# Reading side-chain swaps at an antibody interface with an acyl carrier protein

The target, an acyl carrier protein from Micromonosporaceae: MPQETSAARLRALAAEVFEVQPEEVTDRASFYEDLGVDSLQKVELVVRIERQLGVKLTDDEAAGMRDIGDAFAVLRSRGLSVGP

The starting antibody Fv: VH: QVQLVESGGGVVRPGRSLRLSCAASGFTFSSYDMNWVRQAPGKGLEWVAYINHNSIFKYYRDSVKGRFTISRDDSKNTLYLQMNSLRTEDTAVYYCARESPIRFFGVGQADVMDVWGLGTTVTVSS VL: DIVMTQSPLSLSVTPGEPASISCRSSQSLLRVLGINYLDWYLQKPGHSPQLLIYLASNRASGVPDRFSGSGSGTEYTLKISRVEAEDVGVYYCMQNWSIRLTFGQGTKLEIK

In silico complex, binder last:
């Protein structure tokens, strides 16, 4: 049974964790290179996603998230509904 | 002194509405996430709802989703719980609780409910 | 939802003797960096709950050192090295792994 979230809510979460504006978190903005995120902030984002959606991401899934578009793809591959 | 004080509880018939308030003092309310937790007579603790500091994220236990709405007014240092379509199983003492971030040395963040209110009693009966 | 199971549900202890309360979760509460998202609360008679232990083993501010927490993954324990009269109440474990917080059933501690 798919759980639901939205791209807008996930961007807002990322923006809060990364201390940037939501408008900066575009699908292709690299966490490390474009947004200046460090590895601890990325870990915090992964924990927040897991906590809010009740899912456990694999180490490979977490490591492979380089932008928010990757996060959407991972969640969708798990059968979660990621709306607009 | 850090303090949370709930009010708005009472005795109502099923199907009616109540609004609970939680007045905060002694800390910067707008910086903290908040929860409502309830306890039915003679029973254990049960989480009800969560709201983050800027009201973007709200979550509810399944049994109250669609009937209860959590909200906050930071200008009044007050957390609210609007309870519609009340049922007898909603009878409980309702606590508000502050979530405080805990930073463990150089890594991530965890949140703990470190400050709880005194509770307000809601009784739903025929 | 994550189910939290406590044992025993009731405990009667002679003052000065140790007490131990177990908590089991339906899934691991362990995350990266070795962090276990399990908290303990005490509700004294007539009072609201108070935080006792957070992240499995850390005492909250003002909590005496006779209280200790341990465990990892799905199994956790709260220990009181020497029970005092002020320790009476109901002890709850709670998982904080999910935003949808869940509590154990509670363990009532009484003085024998």
């Amino acid at each position: 049974m798919p759980q639901e979230t939205s791209a807008a809510r996930l961007r807002a979460l990322a923006a809060e964790v990364f201390e940037v504006q939501p408008e900066e978190v575009t699908d292709r903005a690299s966490f490390y290179e474009d947004l200046g995120v460090d590895s601890l902030q990325k870990v915090e984002l992964v924990v927040r996603i897991e906590r809010q959606l009740g899912v456990k991401l694999t180490d490979d899934e977490a490591a492979g998230m380089r932008d928010i578009g990757d996060a959407f793809a991972v969640l969708r591959s798990r059968g979660l509904s990621v709306g607009p | 002194q850090v303090q949370l004080v709930e009010s708005g509880g009472g005795v109502v018939r099923p199907g009616r509405s109540l609004r609970l308030s939680c007045a905060a003092s002694g800390f910067t309310f707008s910086s903290y996430d908040m929860n409502w937790v309830r306890q039915a007579p003679g029973k254990g603790l049960e989480w009800v709802a969560y709201i983050n500091h800027n009201s973007i994220f709200k979550y509810y236990r399944d049994s109250v989703k669609g009937r209860f709405t959590i909200s906050r007014d930071d200008s009044k240092n007050t957390l609210y719980l609007q309870m519609n379509s009340l049922r007898t199983e909603d009878t409980a003492v309702y606590y508000c609780a502050r979530e405080s971030p805990i930073r463990f040395f150089g890594v991530g963040q965890a949140d703990v409910m470190d400050v709880w209110g005194l509770g307000t009693t809601v009784t739903v009966s025929s | 939802d994550i189910v939290m199971t406590q044992s025993p549900l009731s405990l009667s202890v002679t003052p000065g003797e140790p007490a131990s309360i177990s908590c089991r979760s339906s899934q691991s509460l362990l995350r990266v960096l070795g962090i276990n998202y399990l908290d303990w609360y005490l509700q004294k008679p007539g009072h609201s709950p108070q935080l006792l232990i957070y992240l499995a083993s850390n005492r909250a501010s003002g909590v005496p050192d006779r209280f200790s927490g341990s465990g990892s993954g799905t199994e956790y324990t709260l220990k009181i090295s020497r029970v005092e009269a002020e320790d009476v109440g109901v002890y709850y474990c709670m998982q904080n792994w999910s935003i949808r917080l869940t509590f154990g059933q509670g363990t009532k501690l009484e003085i024998k």

The site is largely helical. VH CDR-H2 meets target Arg9, Leu13, Glu16 and Gln52, while CDR-H3 and the VL loops cover the target from Leu40 to Lys56. All structures and binding effects here are computed from modelled interfaces, not measured.

Antibody residues are marked VH or VL and numbered sequentially along each chain; unmarked residues are the target's. Each variant is built on, and compared with, the current lead, initially the starting Fv.

## The heavy-chain loops and CDR-L1

We evaluate VH H53A with VL R31K. This binder is predicted to bind far more weakly than the current lead. In the lead, VH His53 hydrogen-bonds to Glu16, and VL Arg31 lies against Val47 while forming a salt bridge with Glu50. Alanine cannot supply that hydrogen bond, and lysine has less reach than arginine, but the variant has no reliable pose and either swap could be responsible.

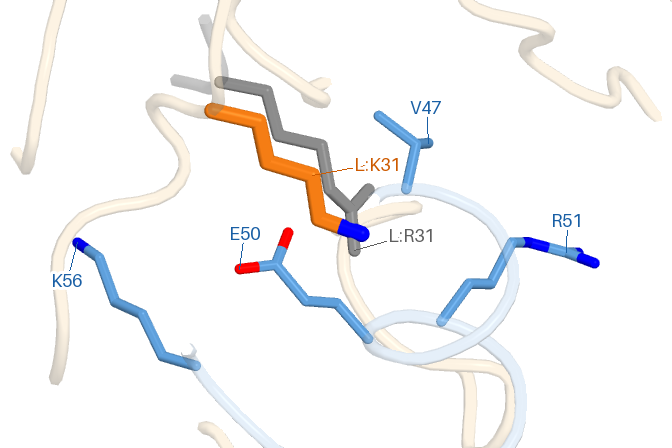
VL R31K beside target Val47, Glu50, Arg51 and Lys56, with the old side chain gray, the new one orange and target residues blue. Here and below, any dashes link polar atoms that lie close in one sampled model; the text counts only contacts that most of the models share.

The VH G106D variant's predicted affinity is much lower than the current lead's. VH Gly106 makes no consistent target contact, and the variant's placement is uncertain. The loop may need glycine's flexibility or small size here.

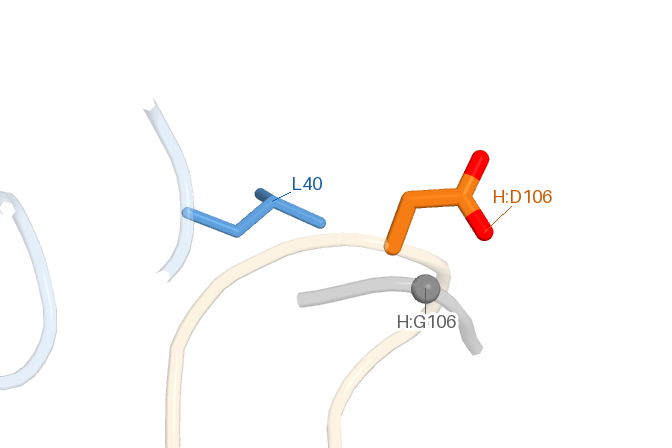
VH G106D with target Leu40.

We try VH F57V and K58N with VL R31K; binding drops, per the model. VH Phe57 rests on Arg9, Leu13 and Gln52, whereas VH Lys58 only grazes Arg9. Valine probably covers less surface than the ring, though three swaps and no dependable pose leave the cause open.

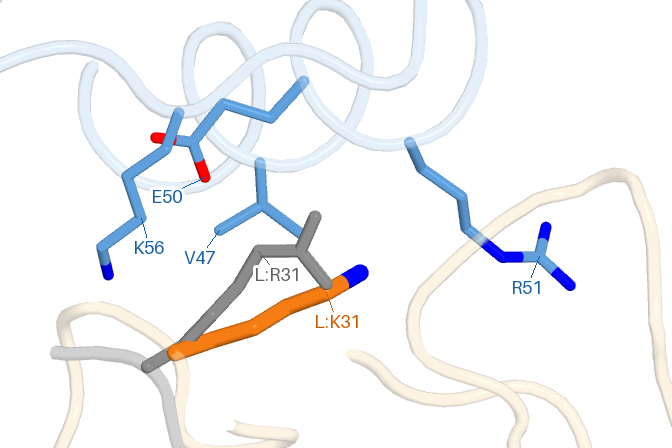
VL R31K, overlaid on the earlier pose, with target Val47, Glu50, Arg51 and Lys56.

Next comes VH G108R. This binder is predicted to bind more strongly and becomes the current lead. The glycine has no steady contact, and the arginine sits near Arg48, a like charge, so the contacts do not explain the gain. Nearby acidic residues such as Glu44 may offset the repulsion.

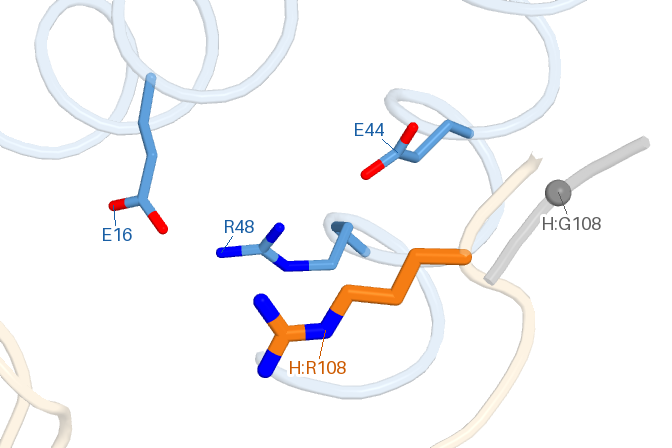
VH G108R with target Glu16, Glu44 and Arg48.

## CDR-H2 and the light-chain loops

With VH I56L and VL S98G, expected affinity is lower than the current lead's. VH Ile56 sits against Ala12, but leucine only brushes Ala12 and Arg9. VL position 98 stays in marginal contact with Arg51, while VL Asn96 loses a backbone hydrogen bond to that residue. Poorer packing or a looser loop could contribute.

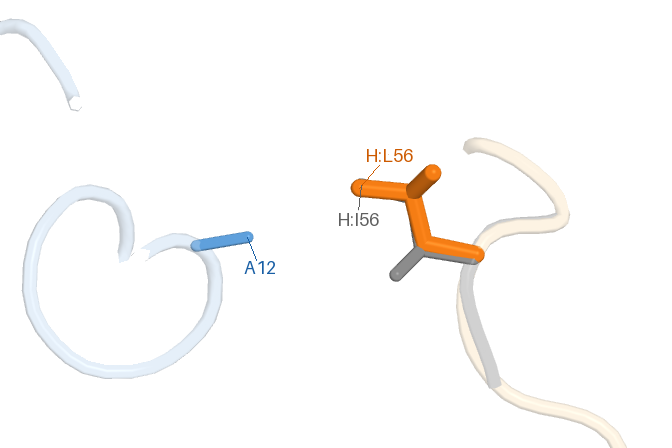
VH I56L with target Ala12.

We try VH N52Q with VL S98K and I99N; modelled binding drops sharply. VH Asn52 and VL Ser98 hardly meet the target, but VL Ile99 nestles against Arg51 and Gln52 and shares a backbone hydrogen bond with Arg51. No trustworthy pose emerges, so lost packing and repulsion between the new lysine and Arg51 are only possibilities.

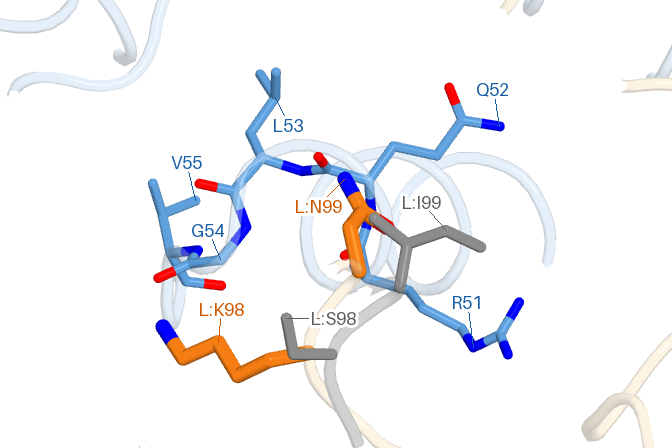
VL I99N and S98K, overlaid on the earlier pose, with target Arg51 through Val55.

We evaluate VL R31V alone. This binder is predicted to bind far more weakly than the current lead. Its pose is unresolved, but short, neutral valine cannot reproduce arginine's salt bridge with Glu50, which suggests that this pairing matters.

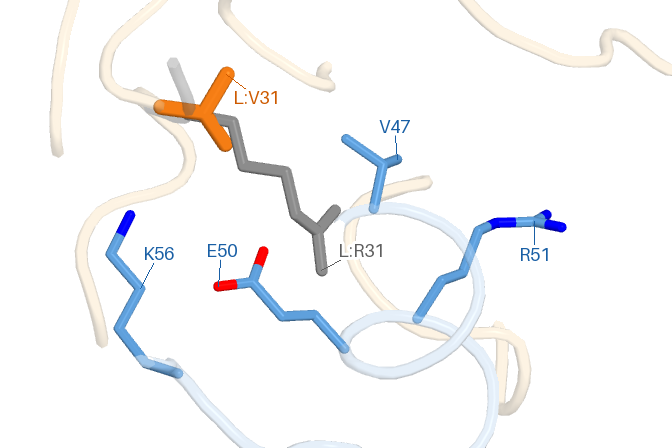
VL R31V, overlaid on the earlier pose, with target Val47, Glu50, Arg51 and Lys56.

For VH I56L and K58I with VL S98I, predicted affinity is higher, making this the current lead. VH position 56 trades Ala12 for packing and a backbone hydrogen bond with Arg9, while VH position 58 still lacks a steady contact. VL Ile98 settles against Gly54, whose lack of a side chain leaves room for bulk.

Elsewhere, VH Tyr50 gains a hydrogen bond to Gln52, and VH Tyr59 shifts its bond to that residue's backbone. VH I56L also appears in an earlier losing variant, so the credit belongs to the combination.

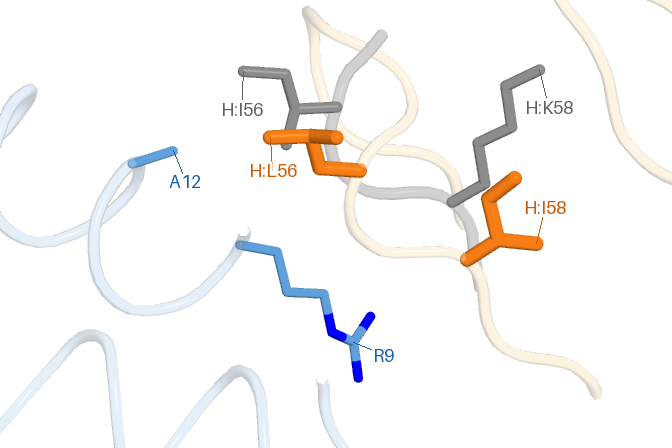
VH I56L and K58I with target Arg9 and Ala12.

## The loops around the Leu40–Leu53 helix

We try VH Q109L with VL W97V; binding rises, per the model, and both swaps enter the current lead. VH Gln109 only skims Val47, whereas leucine lies against Val43 and Glu44, plausibly a better match for their carbon surfaces. VH Asp111 also gains a salt bridge with Arg51. VL Val97 gives up tryptophan's hydrogen bond to Glu50 and its packing against Lys56, so the two swaps need not both be helpful.

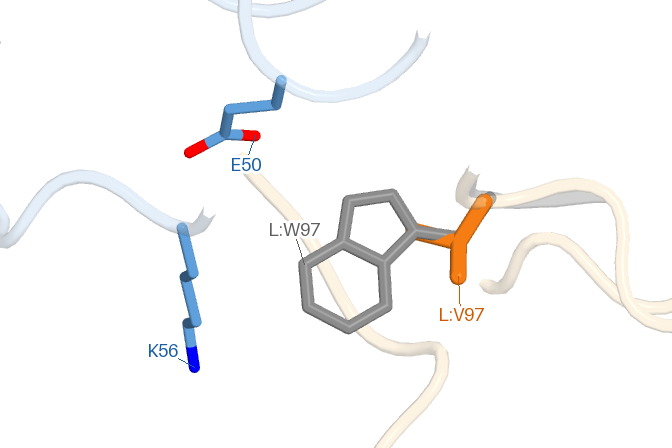
VL W97V with target Glu50 and Lys56.

We evaluate VH Y50R and R108G with VL L33G. This binder is expected to bind far more weakly than the current lead. VH Arg50 exchanges tyrosine's hydrogen bond and packing at Gln52 for a positive charge near Arg51. VH Gly108 makes a backbone hydrogen bond to Arg48 but loses the packing there, and VL Gly33 loses a faint contact with Val43. Repulsion and reduced coverage probably add up.

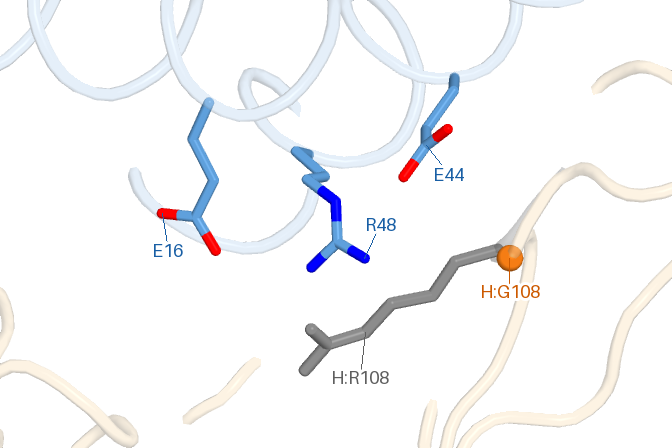
VH R108G with target Glu16, Glu44 and Arg48.

With VL V97Y and I98L, computed affinity is lower. Tyrosine, like valine, makes only glancing contacts, and leucine loosens the fit against Gly54. The salt bridge from VH Glu99 to Arg51 also disappears, so part of the cost may arise on the other chain.

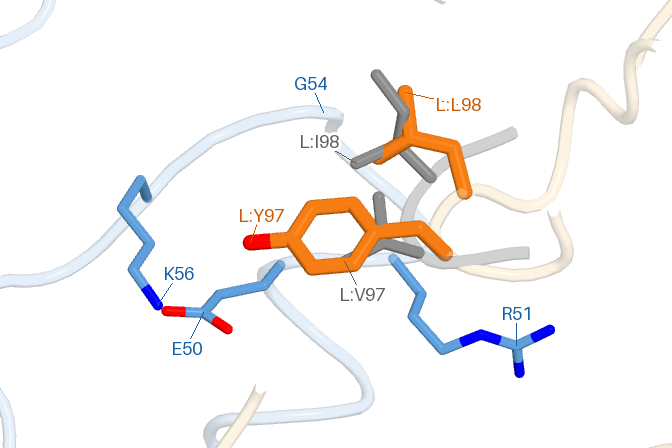
VL I98L and V97Y with target Glu50, Arg51, Gly54 and Lys56.

We try VH L56D and R108F with VL L33I; modelled binding falls. VH Asp56 keeps the backbone bond to Arg9 but not the packing. VH Phe108 spreads over Glu44, Val47 and Arg48, and VL Ile33 meets Val47. New salt bridges form too, yet VH Leu109 loses its hold on Val43 and Glu44. The added contacts apparently fail to repay those displaced.

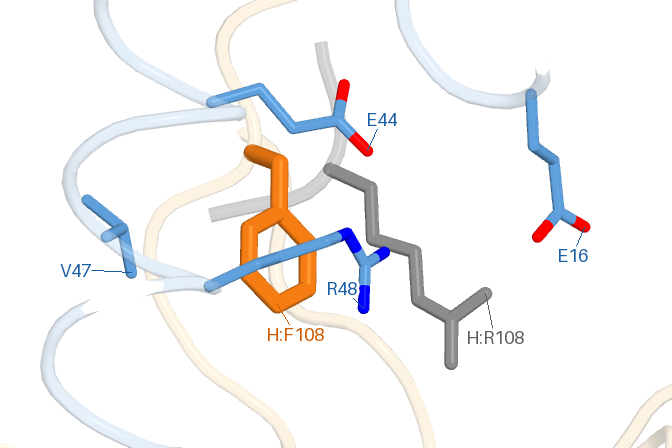
VH R108F with target Glu16, Glu44, Val47 and Arg48.

## Facing Arg48, Glu50 and Arg51

We evaluate VL N96S with I98L. This binder is predicted to bind more weakly than the current lead. Asparagine's hydrogen bond to Arg51 gives way to a backbone one, while leucine still covers Gly54. VH Tyr50 and VH Leu109 lose packing against Gln52 and Val43 respectively, suggesting a wider shift in fit.

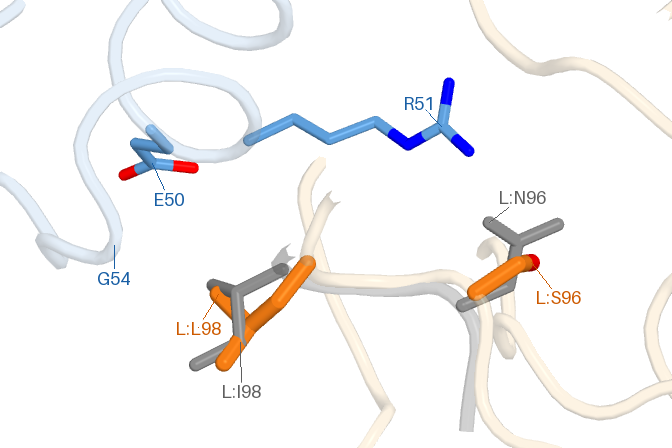
VL I98L and N96S with target Glu50, Arg51 and Gly54.

The VH R108K variant's predicted affinity is about the same, so the current lead keeps arginine. Both side chains lie against Arg48 despite sharing its charge. Length and positive charge may matter more here than arginine's particular tip.

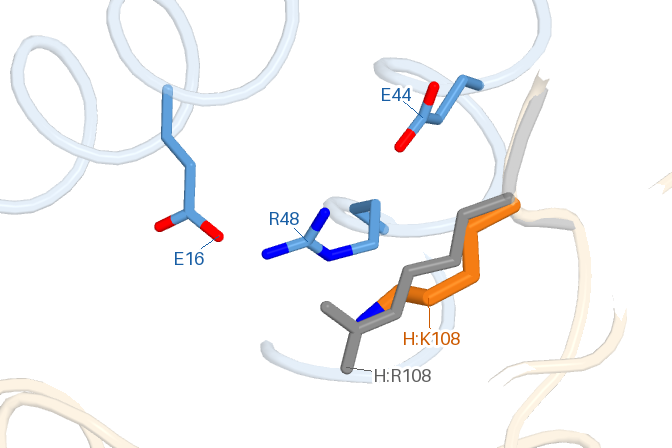
VH R108K with target Glu16, Glu44 and Arg48.

We try VH D111Y with VL R31Y; binding drops steeply, per the model. VH Tyr111 leans on Arg48 and Arg51, and VL Tyr31 on Glu50 and Lys56, but the salt bridges from these positions to Arg51 and Glu50 are gone. Aromatic packing seems a poor substitute for charge pairing on this patch.

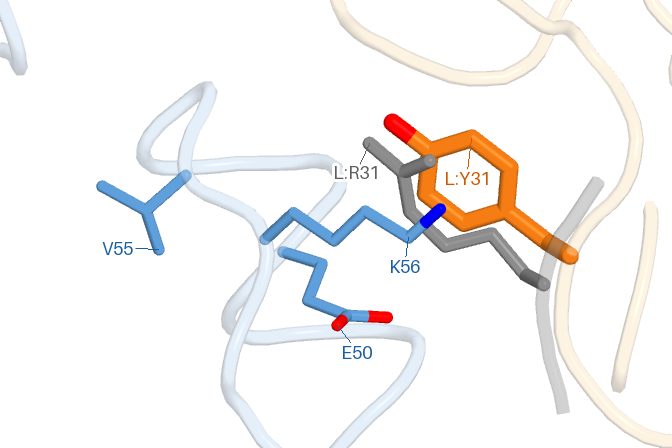
VL R31Y with target Glu50, Val55 and Lys56.

We evaluate VL N96K with I98L. This binder is predicted to bind far more weakly than the current lead. Leucine again covers Gly54, but lysine loses the hydrogen bond to Arg51 and scarcely contacts it. The matching serine variant suffers less, suggesting that a long, positive side chain is especially unwelcome here.

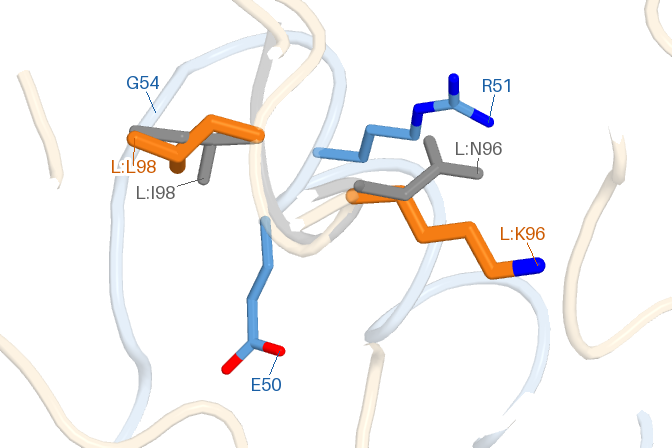
VL I98L and N96K with target Glu50, Arg51 and Gly54.

## The whole interface

The best design carries VH I56L, K58I, G108R and Q109L with VL W97V and S98I. It has a confidently modelled interface and is predicted to bind far more strongly than the start.

Its sequence: VH: QVQLVESGGGVVRPGRSLRLSCAASGFTFSSYDMNWVRQAPGKGLEWVAYINHNSLFIYYRDSVKGRFTISRDDSKNTLYLQMNSLRTEDTAVYYCARESPIRFFGVRLADVMDVWGLGTTVTVSS VL: DIVMTQSPLSLSVTPGEPASISCRSSQSLLRVLGINYLDWYLQKPGHSPQLLIYLASNRASGVPDRFSGSGSGTEYTLKISRVEAEDVGVYYCMQNVIIRLTFGQGTKLEIK

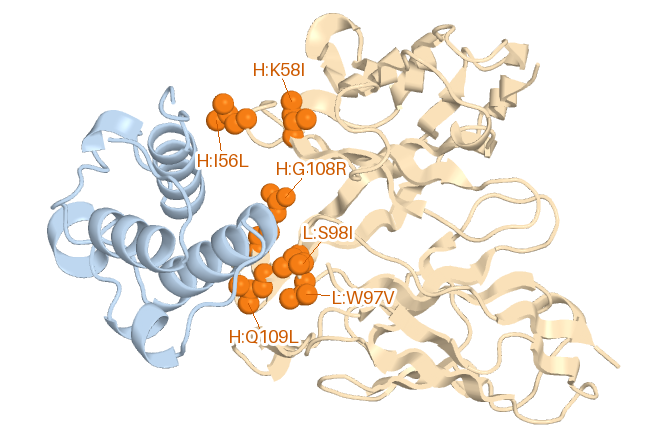
The final complex, with the target pale blue, the binder pale orange and side chains that differ from the start as orange spheres.

The predictions favor complementary charges at Glu50 and Arg51: VL Arg31 for the former, and acidic VH Glu99 and VH Asp111 for the latter, supported by hydrogen bonds from VL Asn96 and the backbone of VL Ile99. They also favor aromatics at VH 50, 57 and 59 around Gln52, and VH His53 opposite Glu16.

Around this core, the preferred combination places VH Leu56 against Arg9, VH Leu109 against Val43 and Glu44, and VL Ile98 against Gly54, though none is tested alone. Single swaps support arginine or lysine at VH 108, and glycine over aspartate at VH 106. The predictions argue against adding positive charge beside Arg51 or trading the central salt bridges for bulk.